User: The target is a TIGR00725 family protein from Archaea.

Target sequence: MHAINIGIIGGSHTDDYYCSIAYKVGELLAKKNIVVICGGKEGIMECVSKGVSDNNGIVIGILPGNDKTEGNRYLTIAMPTGIGYMRNFLIVRASDALIAIEGFSGTTSEAAFAISEGKTVVSIGDLDIKRKETDGKLIRASDPEEAVEIAISEATKHAHNKIDKSL

Starting nanobody, numbered sequentially along the chain: QVQLQESGGGLVQAGGSLRLSCTYSGQTFNIYRFGWFRQAPGKERETVATIFLVTGRLQYADAVKGRFTISRDNAKDTVYLEMNSLKPEDTAVYYCASRSVTEYGDLVDNWGQGTQVTVSS

In silico complex, binder last:
Amino acid sequence: MHAINIGIIGGSHTDDYYCSIAYKVGELLAKKNIVVICGGKEGIMECVSKGVSDNNGIVIGILPGNDKTEGNRYLTIAMPTGIGYMRNFLIVRASDALIAIEGFSGTTSEAAFAISEGKTVVSIGDLDIKRKETDGKLIRASDPEEAVEIAISEATKHAHNKIDKSL
Amino acid sequence: QVQLQESGGGLVQAGGSLRLSCTYSGQTFNIYRFGWFRQAPGKERETVATIFLVTGRLQYADAVKGRFTISRDNAKDTVYLEMNSLKPEDTAVYYCASRSVTEYGDLVDNWGQGTQVTVSS
């Protein structure tokens, strides 16, 4: 049985408010044995990674460059790719659902790609994306507990649907 | 739509116990949390207890911690509120509520009709 993967997308810069949110998201996911996928750098990515690491979870950083030491110090696995910005698609592809925390244009592009591939993005922040009825969901959550509850539920549904179609 | 039906209310002496039940039906697949709420005459509705279905996390109002327990029996499609060491100030109409995610990503609340709990001194 494959693990459930939840991607975290958010900016490389953040404030104490969103960092505490990201940390709590990481903590909650780790406690449910969810594998966390992120871009492995600073900001939201680092705050989430610390929350996961402090709670003995698994966080995988998919890095844009060639050197694994470019990843934040809380990653369980730092995976350099050398494909730069394009690595954002790998984050989405590795995830069964995603949580977006704060973020700007980069986060928006990852979320839009995920949604176009039928995956759910749960947003803590003011992310807004126009979508078709047949696309994945964009769900706004008010706090880390709500975001994690929804994301795990949606990721579990997504994983079951993929298994059914492949059979 | 989700339909919720409370039961188990009634009259009880202070120090007594009751168990409330909330049976749910309909489009329940998208529910991610249930809550118990109460409203005493002349007061605003307040949260009593919450159960998050995926993580299993429980939350309680300070006034009921250690006395009330929320639980869920998935096989019976029922959420419970075990109320012990009841006090006259626990007298209220108790409501069960659910929160779901729609296919468009909106969060929707559904409420039961309520059940009266009266605690006599």
């Amino acid at each position: 049985m494959h693990a459930i993967n939840i991607g975290i997308i958010g900016g490389s810069h953040t404030d104490d408010y969103y960092c505490s949110i990201a940390y709590k998201v990481g903590e909650l996911l780790a406690k449910k044995n969810i594998v966390v996928i992120c871009g492995g750098k600073e900001g939201i990515m680092e705050c989430v990674s610390k929350g996961v690491s402090d709670n003995n979870g698994i966080v995988i950083g998919i890095l844009p460059g060639n050197d694994k030491t470019e990843g934040n110090r809380y990653l369980t696995i730092a995976m350099p790719t050398g494909i730069g910005y394009m690595r954002n698609f790998l984050i989405v592809r590795a995830s069964d659902a995603l949580i977006a925390i704060e973020g700007f244009s980069g986060t928006t592009s990852e979320a839009a790609f995920a949604i176009s591939e039928g995956k759910t993005v749960v947003s803590i922040g003011d992310l807004d994306i126009k979508r078709k009825e047949t696309d994945g969901k964009l769900i706004r959550a008010s706090d880390p507990e709500e975001a994690v509850e929804i994301a795990i539920s949606e990721a579990t549904k997504h994983a079951h649907n993929k298994i059914d179609k492949s059979l | 739509q989700v339909q919720l039906q409370e039961s188990g209310g009634g009259l009880v002496q202070a120090g007594g116990s009751l168990r409330l039940s909330c049976t749910y039906s309909g489009q329940t697949f998208n529910i991610y949390r249930f809550g118990w709420f109460r409203q005493a005459p002349g007061k605003e509705r307040e949260t009593v207890a919450t159960i998050f279905l995926v993580t299993g996390r429980l939350q309680y109002a300070d006034a009921v911690k250690g006395r009330f327990t929320i639980s869920r029996d998935n096989a019976k499609d029922t959420v419970y509120l075990e109320m012990n060491s009841l006090k006259p100030e626990d007298t209220a109409v108790y409501y069960c509520a659910s929160r779901s995610v729609t296919e468009y990503g909106d969060l929707v609340d559904n409420w039961g009709q309520g059940t009266q709990v009266t605690v006599s001194s």

Expert: All structures and binding effects discussed here are computed predictions, not measurements.

User: Is Y32F/Y104F, in the binder's CDR1 and CDR3, deleterious to binding?

Expert: The starting design has no reliable pose, so neither tyrosine has assignable contacts. The pair is predicted to be advantageous, and this variant becomes the template for further mutations. Phe32 packs against target Glu146, Glu149 and Ile150, while Phe104 touches target Glu133 and makes a backbone hydrogen bond to Arg131. Removing hydroxyls may ease burial, though neither mutation can be credited alone.

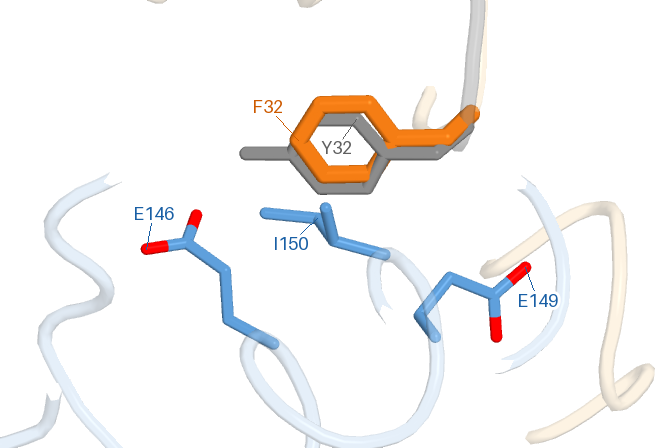
Y32F beside target Glu146, Glu149 and Ile150, with the old side chain gray, the new one orange and target residues blue. These views use one predicted model apiece and draw its polar contacts as dashes; the text goes by what most predictions agree on, which may be fewer bonds.

User: Binder Leu53 makes a backbone hydrogen bond to target Glu149, and Leu107 rests on target Ile139. Is L53V/L107R worth it?

Expert: Probably not; predicted binding falls sharply, leaving no dependable pose. Arginine may suit the nonpolar Ile139 poorly, or branched valine may distort CDR2.

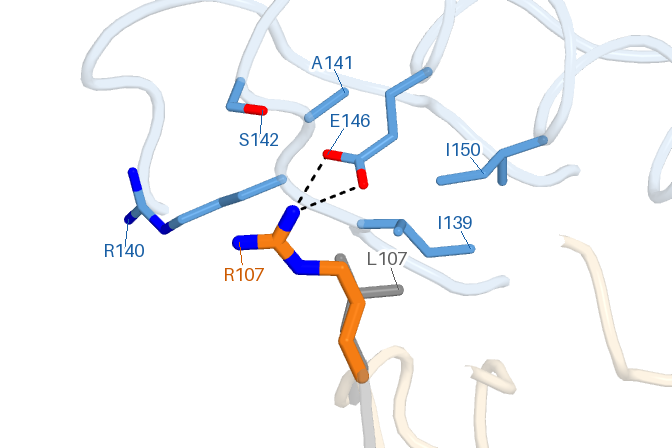
L107R near target Ile139, Arg140 and Ile150.

User: Binder Phe52 lies against target Glu145 and Glu149, and Val101 against target Ile139 and Ile150. Is F52K/V101E worse at binding than the template?

Expert: Yes, it is predicted to be far worse, with no trustworthy placement. Lysine could complement the glutamates, but losing the ring or putting a charge between two isoleucines probably costs more.

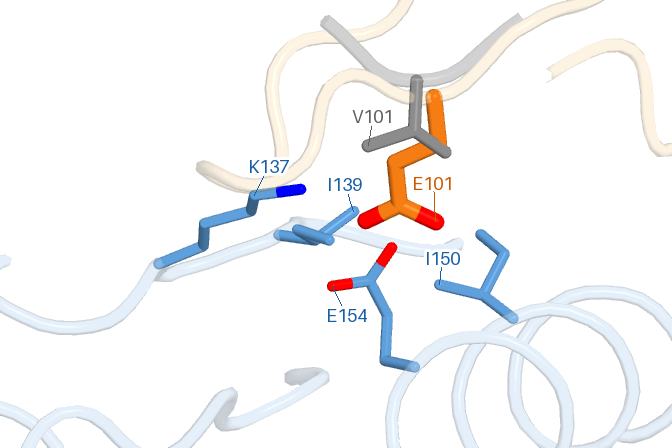
V101E, overlaid on the earlier design's pose, near target Ile139 and Ile150.

User: Does F52Y, at that same contact with target Glu145 and Glu149, make the binder stickier?

Expert: Yes, it is modelled as stickier and becomes the template. Tyr52 keeps both contacts, while binder Val54 gains target Ser153 and binder Arg57 loses target Leu28. The ring likely preserves packing while its hydroxyl suits the polar surroundings.

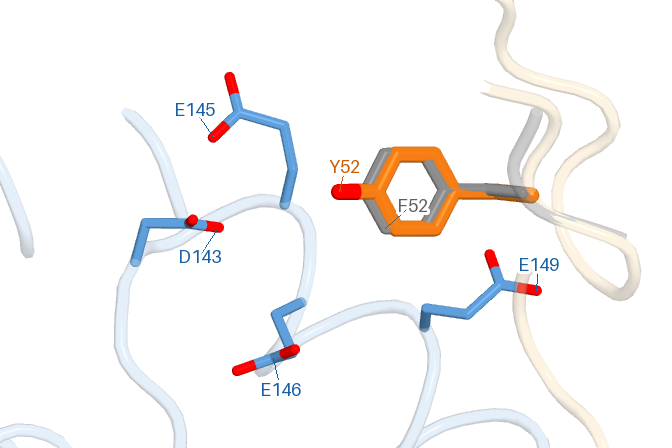
F52Y among target Asp143, Glu145, Glu146 and Glu149.

User: Binder Arg99 forms a salt bridge with target Glu146, and Leu107 touches target Ile139. Would R99S/L107N disrupt binding?

Expert: Yes, severe disruption is predicted, and no clear pose emerges. Serine cannot supply the positive charge, and asparagine is a poor partner for isoleucine, so either loss could be responsible.

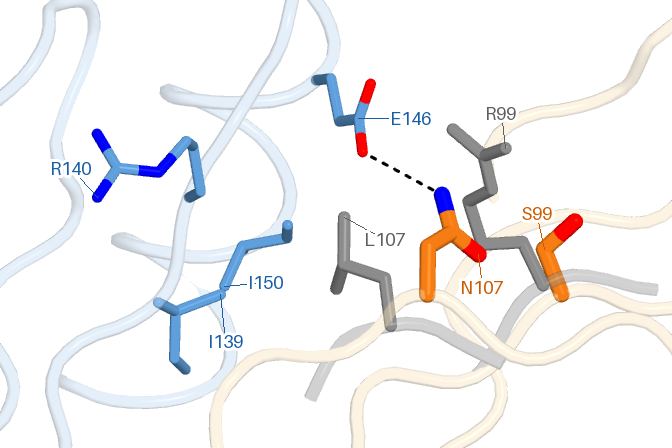
R99S/L107N with target Ile139, Arg140, Glu146 and Ile150.

User: Binder Val54 contacts target Glu149, Ile152 and Ser153, with a backbone hydrogen bond to Glu149. Is V54A deleterious?

Expert: Yes, it is predicted to be deleterious. Ala54 keeps both interactions with Glu149 but no longer reaches Ile152 or Ser153, suggesting that valine's methyl groups provide useful packing.

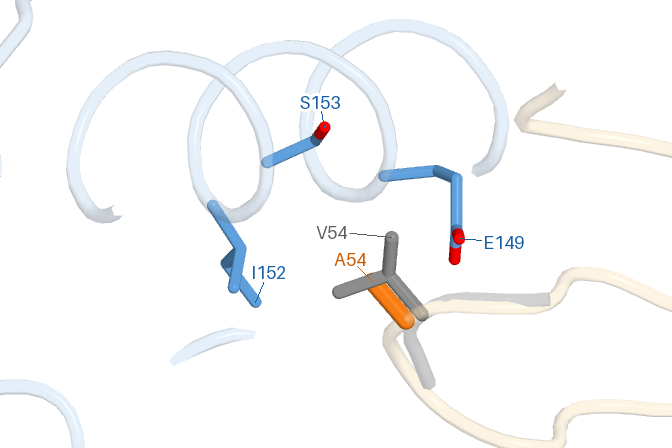
V54A facing target Glu149, Ile152 and Ser153.

User: Binder Thr55 packs against target Lys32 and Glu149, with backbone hydrogen bonds to both and a further hydrogen bond to Glu149. Thr102 only grazes target Lys137. Is T55P/T102S worth it?

Expert: Probably not; a large drop in binding is expected, and the pose becomes uncertain. Proline is the likelier cause, since it lacks both the backbone NH and the hydroxyl, but the mutations are not separated.

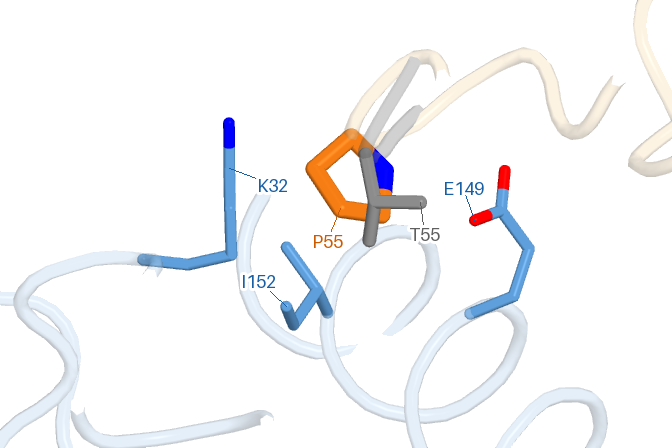
T55P, overlaid on the earlier design's pose, near target Lys32, Glu149 and Ile152.

User: Binder Phe32 covers target Glu146, Glu149 and Ile150, and Tyr52 covers target Glu145 and Glu149. Is F32M/Y52N worse at binding than the template?

Expert: Yes, far worse in the prediction, with no settled pose. Removing both rings probably sacrifices broad, rigid surfaces that fit against this target helix.

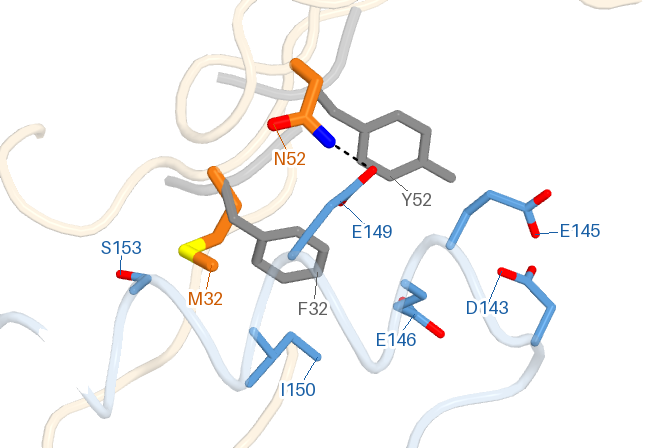
F32M/Y52N beside target Glu145, Glu146, Glu149 and Ile150.

User: Binder Gly56 has no consistent target contact, and Phe104 makes a backbone hydrogen bond to target Arg131. Does G56R/F104D make the binder stickier?

Expert: No, it is modelled as about equally sticky, so the template stays. Arg56 finds no lasting partner, and Asp104 keeps the backbone bond, which apparently needs no aromatic side chain.

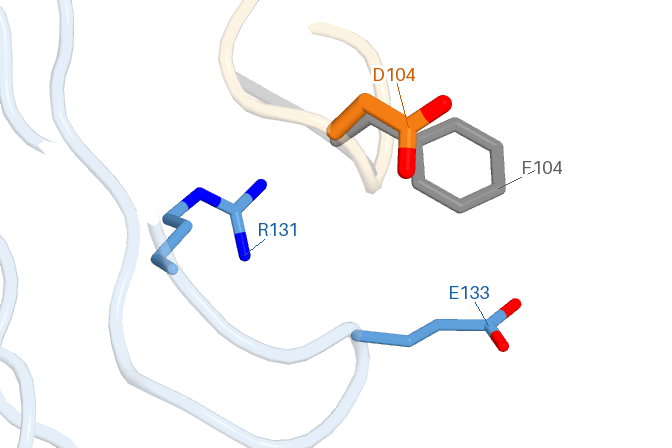
F104D near target Arg131 and Glu133.

User: Would Y52N alone, replacing the ring against target Glu145 and Glu149, disrupt binding?

Expert: Yes, predicted binding is badly disrupted, and the binder cannot be placed reliably even with Phe32 intact. Asparagine is polar but small, so position 52 seems to need the ring's packing surface.

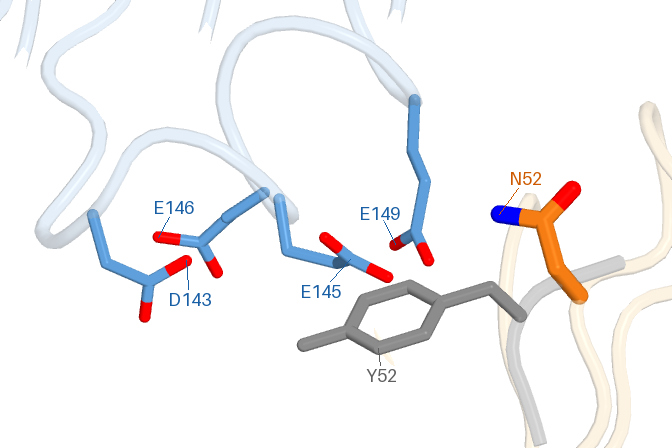
Y52N among target Asp143, Glu145, Glu146 and Glu149.

User: Is F32L, at the contact with target Glu146, Glu149 and Ile150, deleterious?

Expert: Yes, it is computed to be highly deleterious, with no convincing pose. Leucine is also hydrophobic, so phenylalanine's flat shape and reach probably matter.

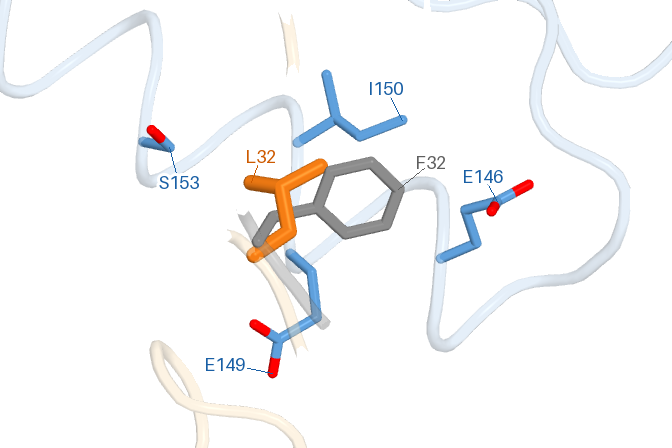
F32L beside target Glu146, Glu149, Ile150 and Ser153.

User: Binder Val54 sits against target Glu149, Ile152 and Ser153, while Gly105 brushes target Lys137, Leu138 and Ile139. Is V54R/G105E worth it?

Expert: Probably not; binding is predicted to fall steeply, without a reliable pose. Arginine may be too long for valine's site, and glutamate may crowd the target strand or strain CDR3.

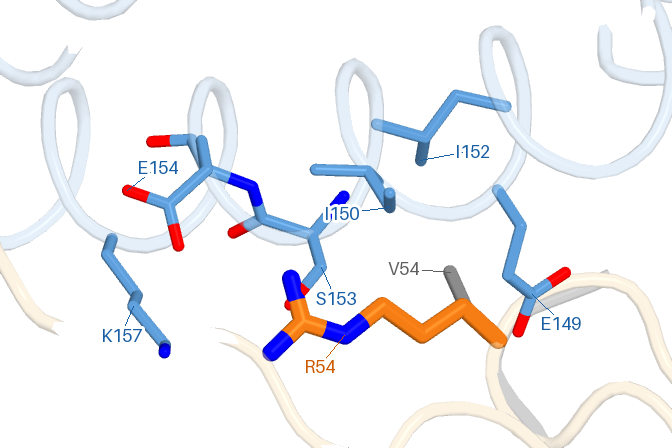
V54R, overlaid on the earlier design's pose, near target Glu149, Ile152 and Ser153.

User: Binder Tyr52 and Val54 together contact target Glu145, Glu149, Ile152 and Ser153. Is Y52W/V54I worse at binding than the template?

Expert: No, they are predicted to be comparable, and the template is kept. Ile54 retains valine's contacts, and Trp52 adds target Glu146, but binder Arg33 loses its salt bridge to that residue. Binder Arg57 shifts its packing from target Glu145 to Leu28. The gains and losses may cancel.

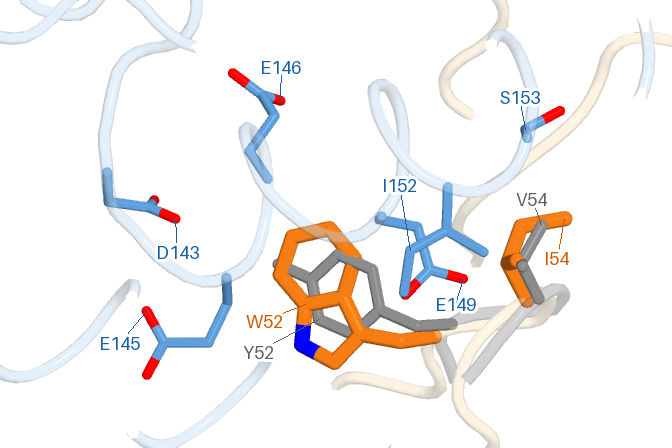
Y52W/V54I with target Glu145, Glu146, Glu149, Ile152 and Ser153.

User: Binder Tyr52 meets target Glu145 and Glu149, and Gly105 skims target Lys137 through Ile139. Does Y52F/G105L make the binder stickier?

Expert: No, it is modelled as much less sticky and has no dependable pose. An earlier template docks with Phe52 and differs from this variant only at position 105, which implicates G105L. That spot probably needs glycine's small size or backbone freedom.

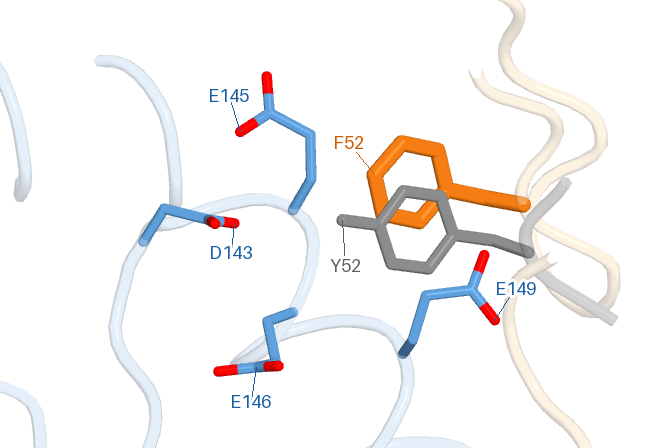
Y52F among target Asp143, Glu145, Glu146 and Glu149.

User: Binder Glu103 makes only glancing contact with target Arg131 and Lys137. Would E103Q disrupt binding?

Expert: No, predicted binding looks undisturbed, and the template keeps Glu103. Gln103 grazes only Lys137, so the charge at this peripheral position seems to contribute little.

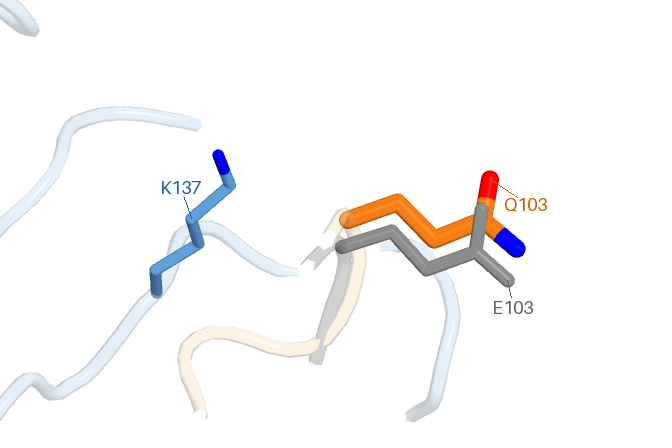
E103Q near target Lys137.

User: Binder Arg57 packs against target Glu145 and forms a salt bridge with it, but lies near the like charge of target Lys24. Is R57W deleterious?

Expert: No, it is predicted to be highly advantageous, and this variant becomes the template. Trp57 lies against target Leu28, Lys32, Glu145 and Val148. Covering nonpolar surface and relieving charge repulsion likely outweigh the lost salt bridge.

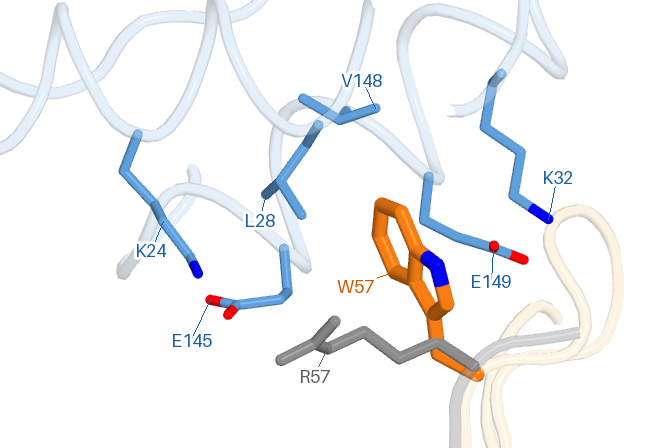
R57W among target Lys24, Leu28, Lys32, Glu145 and Val148.

User: Which design is best overall?

Expert: The Y32F/F52Y/R57W/Y104F variant, which has a confidently modelled interface and is predicted to bind far better than the start.

Its sequence: QVQLQESGGGLVQAGGSLRLSCTYSGQTFNIFRFGWFRQAPGKERETVATIYLVTGWLQYADAVKGRFTISRDNAKDTVYLEMNSLKPEDTAVYYCASRSVTEFGDLVDNWGQGTQVTVSS

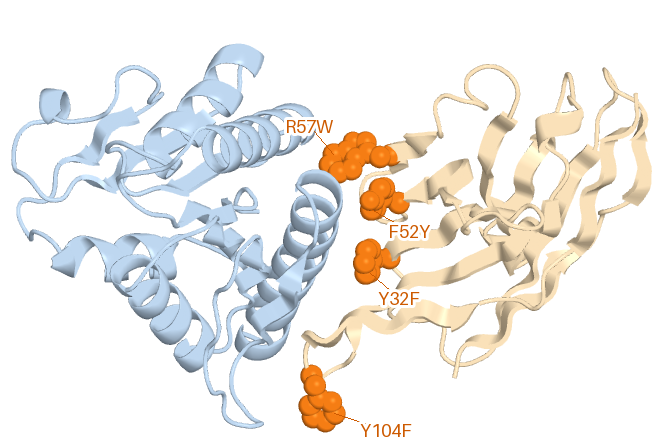
The whole final complex, with the target pale blue, the binder pale orange and side chains that differ from the start as orange spheres.

User: What does this target want from a binder?

Expert: The predictions favor aromatic packing along the target helix from Glu145 to Ser153: phenylalanine at binder position 32, tyrosine at 52 and tryptophan at 57, which also reaches target Leu28 and Lys32. Binder residues 53 to 55 hold target Glu149 through backbone hydrogen bonds, with a branched hydrophobic side chain preferred at 54. Binder Arg33 and Arg99 pair with target Glu146, and binder Val101 and Leu107 cover target Ile139, though their individual contributions are not isolated.

The predictions disfavor removing the rings at 32 or 52, shrinking Val54 and enlarging Gly105. Paired mutations also caution, less conclusively, against proline at 55 and polar or charged residues at 101 and 107. Binder positions 56, 103 and 104 tolerate the substitutions tried, with no expected gain in binding.